# Trading side chains against a HepT-like protein

The target is a HepT-like domain-containing protein from a Poribacteria bacterium.

Target sequence: MNRKRLTQRINDELDKIDGILERIQRGLDNIDVLPVAAREFIENTIATDLADVYRGIENIFLRIAREVDRHVPTGSRWHKNLLAQMTEKRPERLPVISERTSTQLEELLDFRHKVNNIYGKELRYEKTIPHAKLIDSLFANVSKDLNTFTDSLEKREEDA

Starting minibinder, 68 residues: QDPEEDDEEEIAREIQFRARGMKRFVKALRRASNPEELIALLRYFIQFLESFFRALRRFRERERRRRQ

Backbone model:
Amino acid sequence: MNRKRLTQRINDELDKIDGILERIQRGLDNIDVLPVAAREFIENTIATDLADVYRGIENIFLRIAREVDRHVPTGSRWHKNLLAQMTEKRPERLPVISERTSTQLEELLDFRHKVNNIYGKELRYEKTIPHAKLIDSLFANVSKDLNTFTDSLEKREEDA
Amino acid sequence: QDPEEDDEEEIAREIQFRARGMKRFVKALRRASNPEELIALLRYFIQFLESFFRALRRFRERERRRRQ
Repeated sequence: MNRKRLTQRINDELDKIDGILERIQRGLDNIDVLPVAAREFIENTIATDLADVYRGIENIFLRIAREVDRHVPTGSRWHKNLLAQMTEKRPERLPVISERTSTQLEELLDFRHKVNNIYGKELRYEKTIPHAKLIDSLFANVSKDLNTFTDSLEKREEDA
Repeated sequence: QDPEEDDEEEIAREIQFRARGMKRFVKALRRASNPEELIALLRYFIQFLESFFRALRRFRERERRRRQ
């Protein structure tokens, strides 16, 4: 019962993230069409959309940590500890994501931290567009890993 | 620190970052030279506003939980 609700909540969040990816793609499409003065605004908007993608994925991981693992990391390093926790095999579940997916997500997390700390500066962070161009493939990896994970939980329920 | 407390500080920074985007939008709006550019820019501004309201909604939700 809890596993079916967990799967539905995960899928709902993935659908919201898909919407953000479409907005990022529209930003990439417009950056060459709109005047140079708009570039900073478009890059600012893409950067916040990328941060929102990570937050959506992180919300999924927090839900798994609470509902499956019954342990949520705390402290100043909790973002990275949560990500590392999702790569661990645990008594209740298989790894949520692969090491490859985790490495890609750590790079996006580092980007999000920089965006949130670019305080009082012009936002033309040279990494914004590269991250935006790779986000579809990263999210495909996340989605594949999460689908494999939710399938594994349903199999455990059937065997019980 | 737990994730919910860090979340509040990060949300506040995200709101400030988005608010600075408003200056960049106004600059771009003044430089638009034809209706097609203006329409595309305004459509993209709607996307910016959606992100902004999402951040504000997270902030309001966290404030409501703290008061309870």

Every structure and every binding outcome below was computed, not measured in a lab.

## Around target F41

Q: What do E to I at position 37 and F to E at position 48 do to the starting design, our first baseline?

A: Both sites are on the binder's second helix. E37 rests against target P35, and F48 lies against target F41. With both substitutions, predicted affinity falls sharply, and the baseline stays. The mutant has no model reliable enough to show its contacts. A likely factor is the glutamate at 48, which sets a charge beside an aromatic ring.

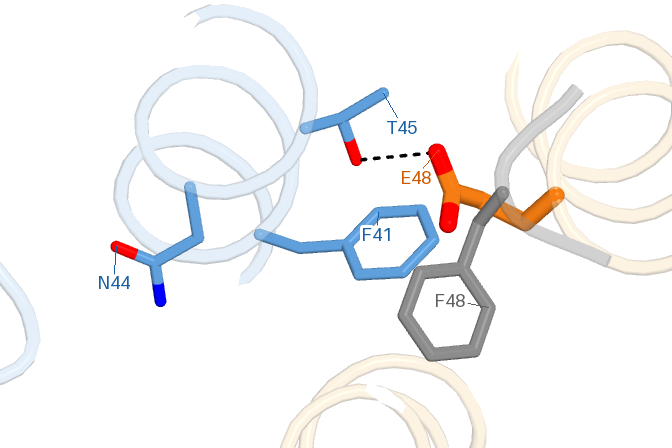
F48E beside target F41, N44 and T45, with the old side chain in gray, the new one in orange and the target's residues in blue. Here and below, any dashes link polar atoms that lie close in one sampled model; the text follows the consensus of the predictions, so the two can differ.

Q: What about R to K at position 20, A to I at 28 and F to M at 45?

A: On helix 1, R20's side chain hydrogen-bonds to the backbone of target I118 and leans on Y119, while A28 touches target A38. On helix 2, F45 sits against target F41. Predicted affinity falls, so the baseline is unchanged. No trustworthy contacts are available for this mutant. Isoleucine may be too bulky beside target A38, but the three effects can't be separated.

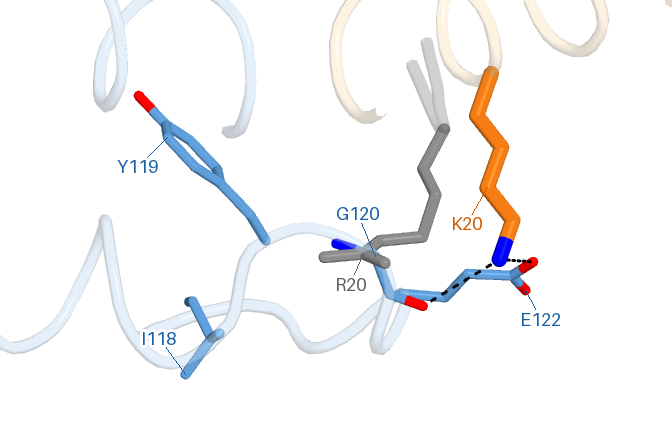
R20K near target I118, Y119, G120 and E122.

## From target D52 to target E40

Q: How does the baseline respond to D to N at position 2, F to Y at 17 and R to H at 18?

A: D2, in the opening loop, only grazes target T74 and W78. On helix 1, F17 nestles among target N44, T48, V115 and L123, while R18 touches T48 and forms a salt bridge with D52. The mutant's predicted affinity falls, and the baseline holds its place. Its new contacts can't be read with confidence. Histidine is mostly uncharged at neutral pH, so the pairing with target D52 is probably weaker.

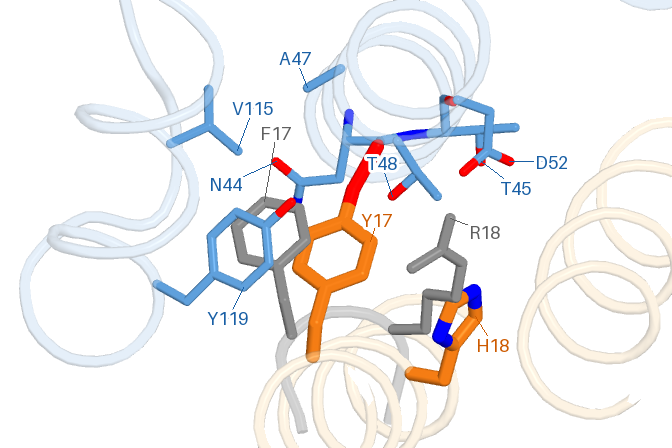
F17Y and R18H among target N44, T45, A47, T48, D52, V115 and Y119.

Q: And R to N at position 24 with L to T at 41?

A: R24, on helix 1, lies along target E40 and F41 and pairs its charge with E40. L41, on helix 2, also meets F41. Again predicted affinity falls, and neither substitution is kept. The contacts are not reliably modelled. Both new side chains are small and polar, which probably suits target F41 poorly.

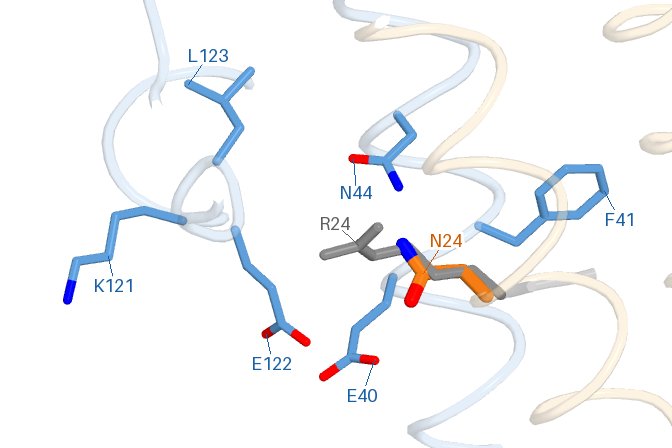
R24N near target E40, F41, N44, K121, E122 and L123.

## The acidic stretch of helix 1, and position 44

Q: What follows from E to L at position 10, E to Q at 37 and Y to R at 44?

A: E10, on helix 1, forms salt bridges with target R55 and R112 and a hydrogen bond with H79. On helix 2, E37 rests on target P35, and Y44 spans G27, F41, I42 and T45. Predicted affinity barely moves, so the baseline stays. L10 now lies against target R112 and H113, and Q37 touches L34 and P35. R44 keeps F41, hydrogen-bonds to T45 and the backbone of R23, and forms a salt bridge with D49. The new polar contacts may offset the lost charge pairs at position 10.

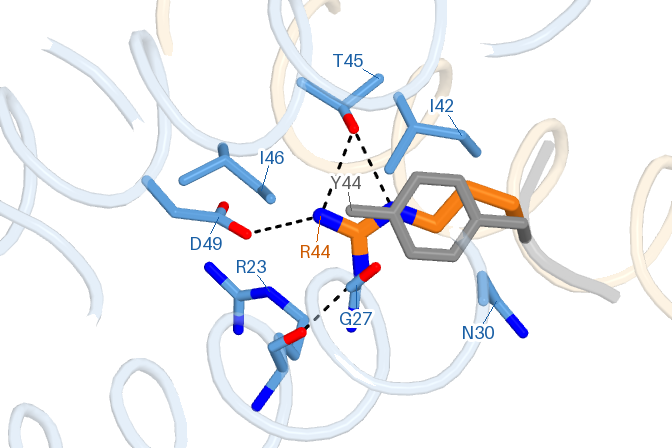
Y44R among target R23, G27, N30, I42, T45, I46 and D49.

Q: Can the baseline take D to Y at position 6, I to K at 11 and E to V at 50?

A: D6 hydrogen-bonds to target W78 and rests on it, while its helix 1 neighbor I11 just brushes target R55. E50, on helix 2, forms a salt bridge with target R23. Predicted affinity falls with this set, and the baseline is kept. No dependable contacts emerge. K11 probably brings a positive charge toward the already positive target R55.

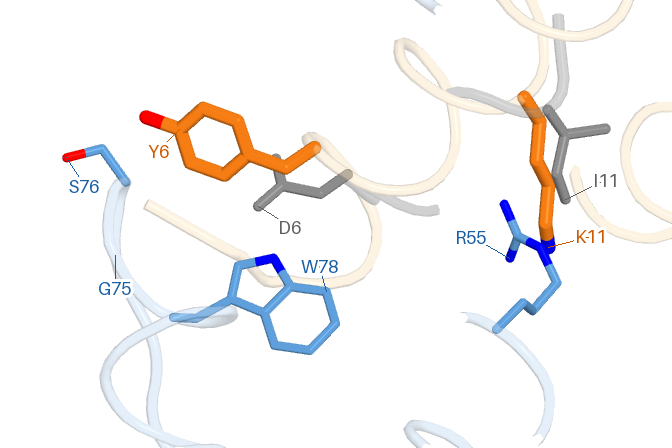
D6Y and I11K near target R55, G75, S76 and W78.

Q: What if D becomes G at position 7, E becomes F at 14 and Y becomes F at 44?

A: D7 and E14, both on helix 1, form salt bridges with target R55, though E14 also sits near the like-charged D52. Y44 covers target G27, F41, I42 and T45. The outcome is a fall in predicted affinity, leaving the baseline as it was. The mutant's contacts are uncertain, but two negative partners for target R55 are gone, which may well matter.

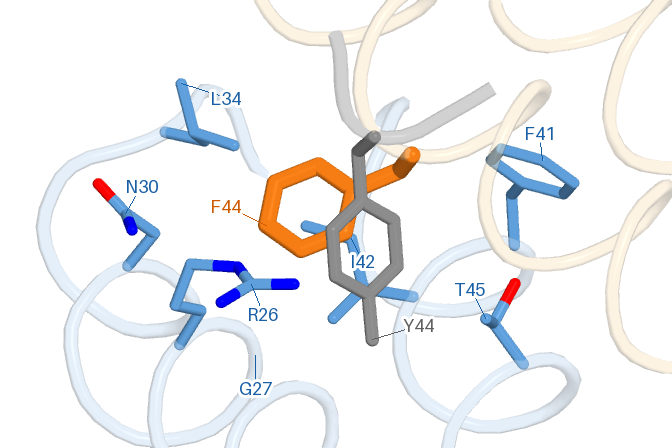
Y44F among target R26, G27, N30, L34, F41, I42 and T45.

Q: How about D to H at position 6, E to Q at 14 and F to H at 25?

A: All three are on helix 1. D6 meets target W78, E14 pairs with R55, and F25 lies against F41. Predicted affinity drops steeply, and the baseline remains. Without a reliable model, the blame can't be divided. One plausible cost is replacing a greasy ring with a more polar one beside target F41.

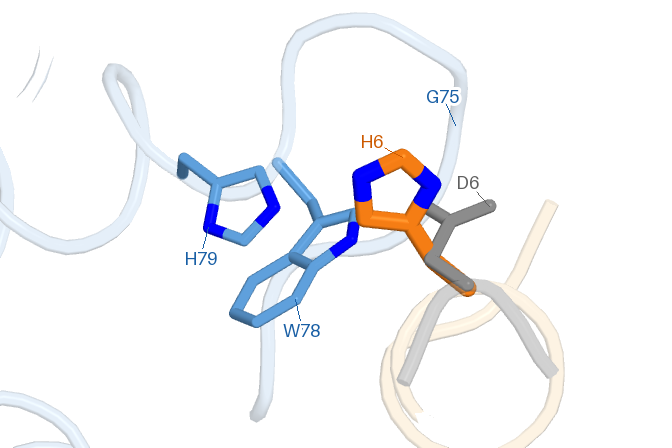
D6H near target G75, W78 and H79.

## Along the middle of both helices

Q: What do F to V at position 17, R to K at 31 and F to G at 45 change?

A: F17 touches target N44, T48, V115 and L123; R31, near the end of helix 1, touches A37; F45, on helix 2, touches F41. Predicted affinity rises, and all three substitutions enter the baseline. V17 keeps only target V115, K31 stays on A37, and G45 just grazes F41. Salt bridges from D7 to target R55 and from E50 to R23 also disappear. The contacts do not explain the gain.

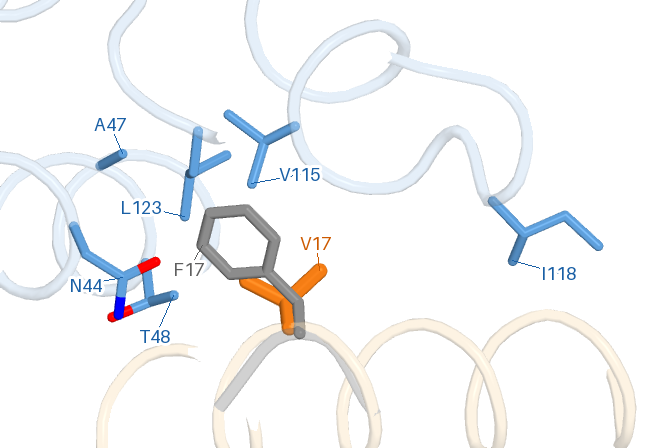
F17V near target N44, A47, T48, V115, I118 and L123.

Q: What do R to L at position 24, A to R at 40 and F to A at 48 do to this new baseline?

A: R24 lies on target E40 and F41. On helix 2, A40 scarcely reaches target L34, and F48 covers F41 and T45. Predicted affinity rises again, and the trio is carried forward. L24 now touches target N44 as well as E40 and F41, R40 rests on L34, and A48 keeps T45. Elsewhere, E50 regains its salt bridge with target R23, and R54 gains one with D52. Leucine's greasy surface probably suits target F41, though no single substitution is isolated.

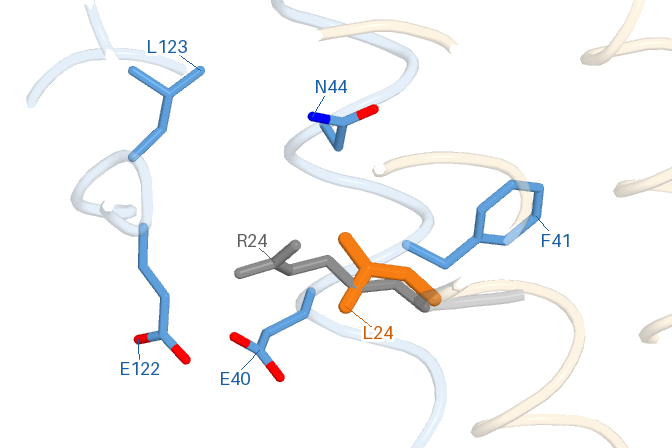
R24L among target E40, F41, N44, E122 and L123.

Q: Next, what of E to D at position 37 and Y to L at 44?

A: E37 sits on target P35, while Y44 touches R26, G27, N30, F41 and I42. This mutant's predicted affinity rises too, so D37 and L44 join the baseline. D37 reaches target L34 as well as P35, and L44 keeps all of Y44's partners except G27. R40 also gains a hydrogen bond with target N30. An apolar side chain at 44 probably fits well beside F41 and I42.

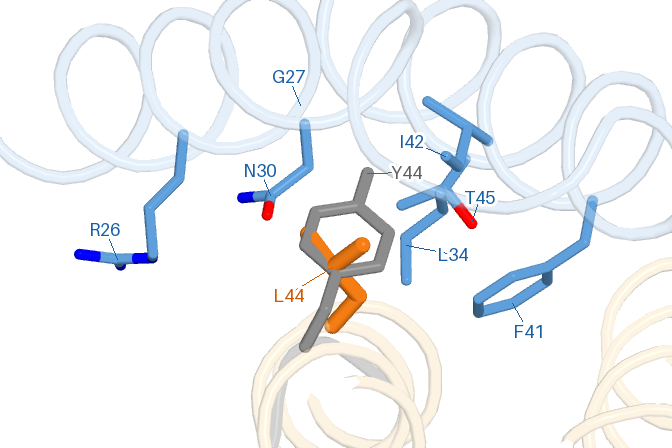
Y44L among target R26, G27, N30, L34, F41, I42 and T45.

## The binder's front end and the polar rim

Q: Do P to I at position 3 and Q to D at 47 matter?

A: P3, at the start of helix 1, touches target T74. Q47, on helix 2, hydrogen-bonds to D49 and the backbone of R23, and lies against R23 and T45. Predicted affinity is essentially level, and the baseline stands. I3 adds contact with target W78, while D47 keeps R23 and gains a salt bridge with R26. That charge pair may make up for the lost hydrogen bonds.

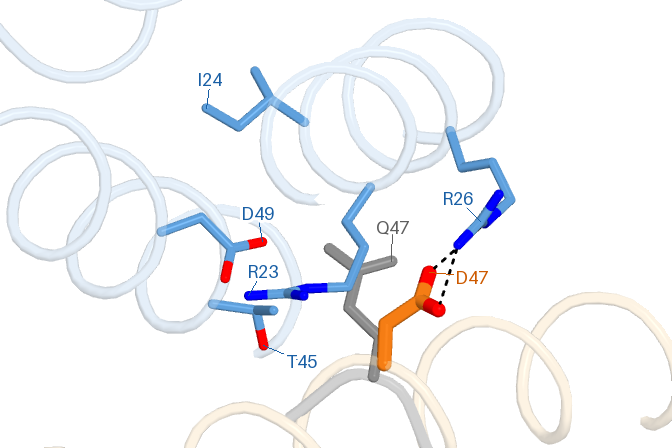
Q47D near target R23, I24, R26, T45 and D49.

Q: What if P to I at position 3 comes with Q to E at 16 and R to S at 43?

A: P3 rests on target T74, Q16 hardly touches Y119, and R43, on helix 2, lies against R26. There is no clear change in predicted affinity, and the baseline is retained. I3 keeps target T74, but E16 and S43 have no lasting contact. These rim positions probably contribute little.

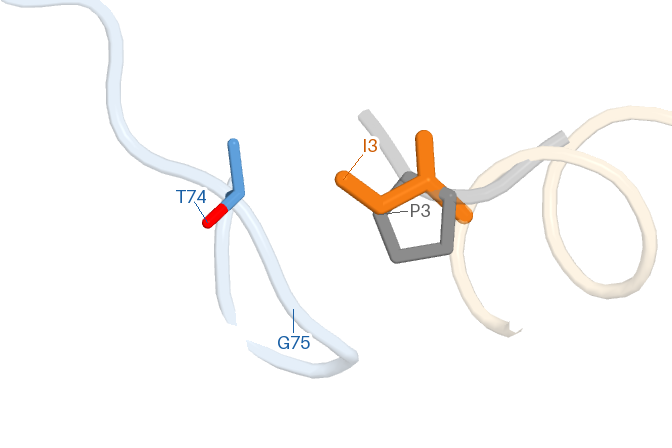
P3I near target T74 and G75.

Q: What happens with L to R at position 44 and A to E at 48?

A: L44 covers target R26, N30, F41 and I42, and A48 touches F41 and T45. Predicted affinity falls, and the baseline is untouched. R44 does gain a salt bridge with target D49 and hydrogen bonds to T45 and the backbone of R23. But it also sits near the positive R23, and E48 near the negative D49. That like-charge crowding may outweigh the new bonds.

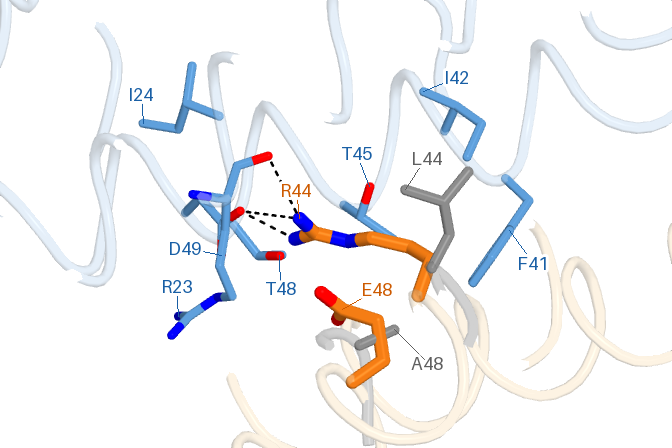
L44R and A48E among target R23, I24, F41, I42, T45, T48 and D49.

## The turn and the outer edges

Q: What do Q to M at position 1, R to K at 20 and A to I at 32 bring?

A: Q1 barely meets target T74. R20 pairs with target E40 and hydrogen-bonds to the backbone of G120. A32, in the loop between the helices, has no steady partner. Predicted affinity rises, and the three substitutions become part of the baseline. M1 forms a backbone-to-backbone hydrogen bond with target G75, K20 only skims E40, and I32 settles on P35 and A37. The added greasy contact at 32 may help, but the trial doesn't isolate it.

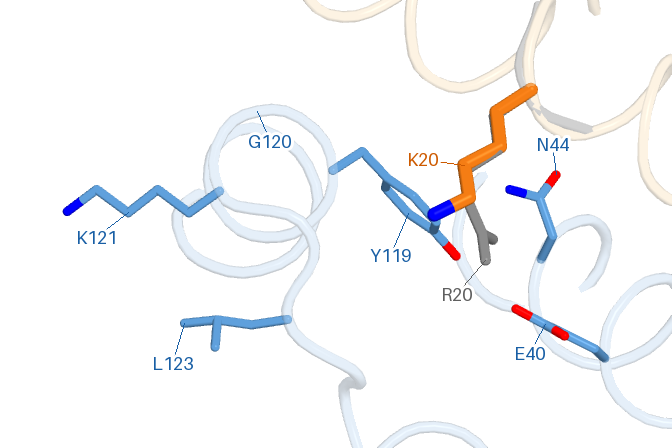
R20K near target E40, N44, Y119, G120, K121 and L123.

Q: How do E to D at position 10, R to E at 40 and Q to D at 47 fare?

A: E10 forms a salt bridge with target R112; R40 touches N30, V33 and L34; Q47 hydrogen-bonds to R26 and the backbone of R23. Predicted affinity stays about where it was, as does the baseline. D10 only brushes target R112 and N116, E40 keeps just L34, and D47 forms a salt bridge with R26. The new charge pair may balance the thinner contacts.

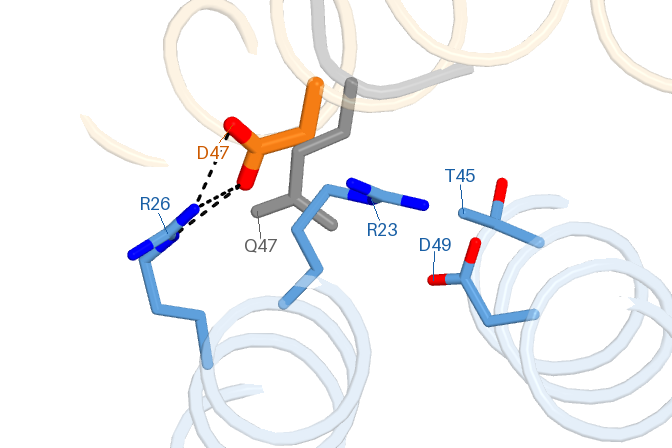
Q47D near target R23, R26, T45 and D49.

Q: And G to V at position 21, Q to D at 47 and R to Q at 58?

A: G21, on helix 1, skims target F41 and N44. Q47 bonds with R26 and the backbone of R23. R58, late in helix 2, pairs with target D52 while lying against the like-charged R55. The mutant roughly matches the baseline in predicted affinity and does not replace it. V21 gains contact with target F41, N44 and T45, D47 pairs with R26, and Q58 keeps R55 but loses the D52 salt bridge. Gains and losses may cancel.

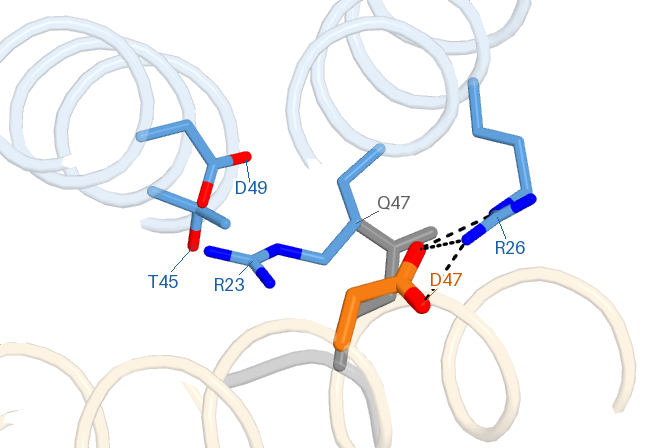
Q47D beside target R23, R26, T45 and D49, in the mutant that also carries G21V and R58Q.

Q: Finally, what do K to P at position 20, L to A at 41 and R to Y at 58 do?

A: K20 grazes target E40, L41 rests on F41, and R58 pairs with D52. Predicted affinity falls sharply, and the baseline stays. The contacts are not reliably modelled. Proline inside a helix tends to disrupt it, a likely contributor here.

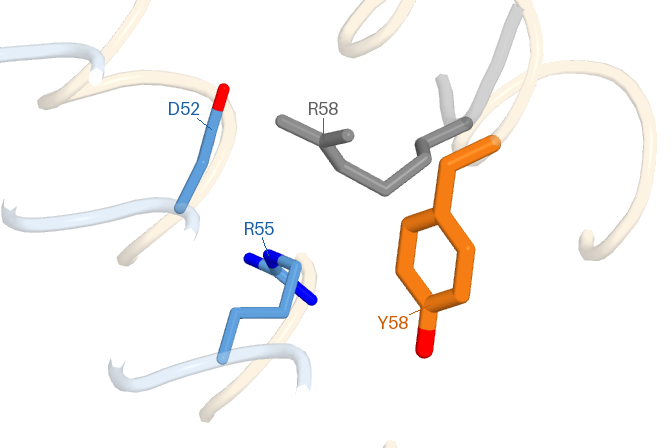
R58Y near target D52 and R55, with the mutant laid onto the earlier design's pose.

## The final design

The last baseline is the overall best, with predicted affinity far above the starting design's. It carries Q1M, F17V, R20K, R24L, R31K, A32I, E37D, A40R, Y44L, F45G and F48A.

Final sequence: MDPEEDDEEEIAREIQVRAKGMKLFVKALRKISNPEDLIRLLRLGIQALESFFRALRRFRERERRRRQ

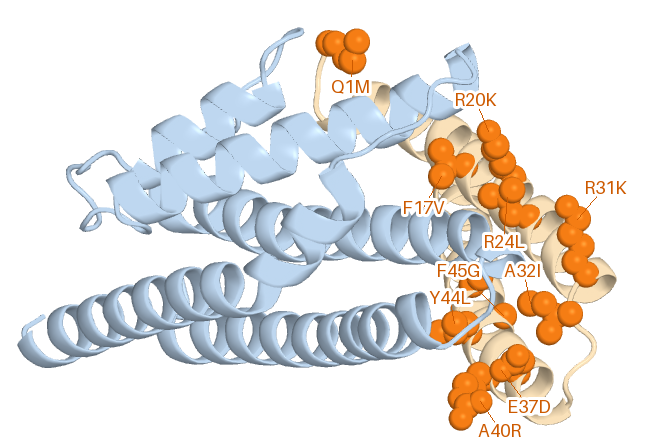
The whole final complex, with the target in pale blue, the binder in pale orange and the side chains that differ from the start as orange spheres.

## What this target wants from a binder

The predictions favor a greasy center around target F41, built from L24, F25, L41 and L44 of the binder. V17 extends it toward target T48 and V115. Positions 45 and 48 don't need large rings: glycine and alanine appear in improved designs. Glutamate at 48 is best avoided, since both mutants carrying it fall. Arginine at 44 is less clear, level in one combination and worse in another.

Around that center, charge should complement the target. Acidic E14 faces target R55 and R112, and both mutants that neutralize it do worse, though always alongside other changes. D6 beside target W78 shows the same pattern. R18 suits target D52, and its one replacement, histidine, came in a weaker mutant.

Near the turn, I32 and D37 sit well against target P35, with R40 close by on L34. There is more freedom at position 3, where proline and isoleucine look equivalent, and at 47, where glutamine and aspartate do. Lysine at 20 appears in both a weaker and a stronger mutant, so it settles little. The main things to avoid are charges pressed against target F41, like charges facing each other, and proline within a helix.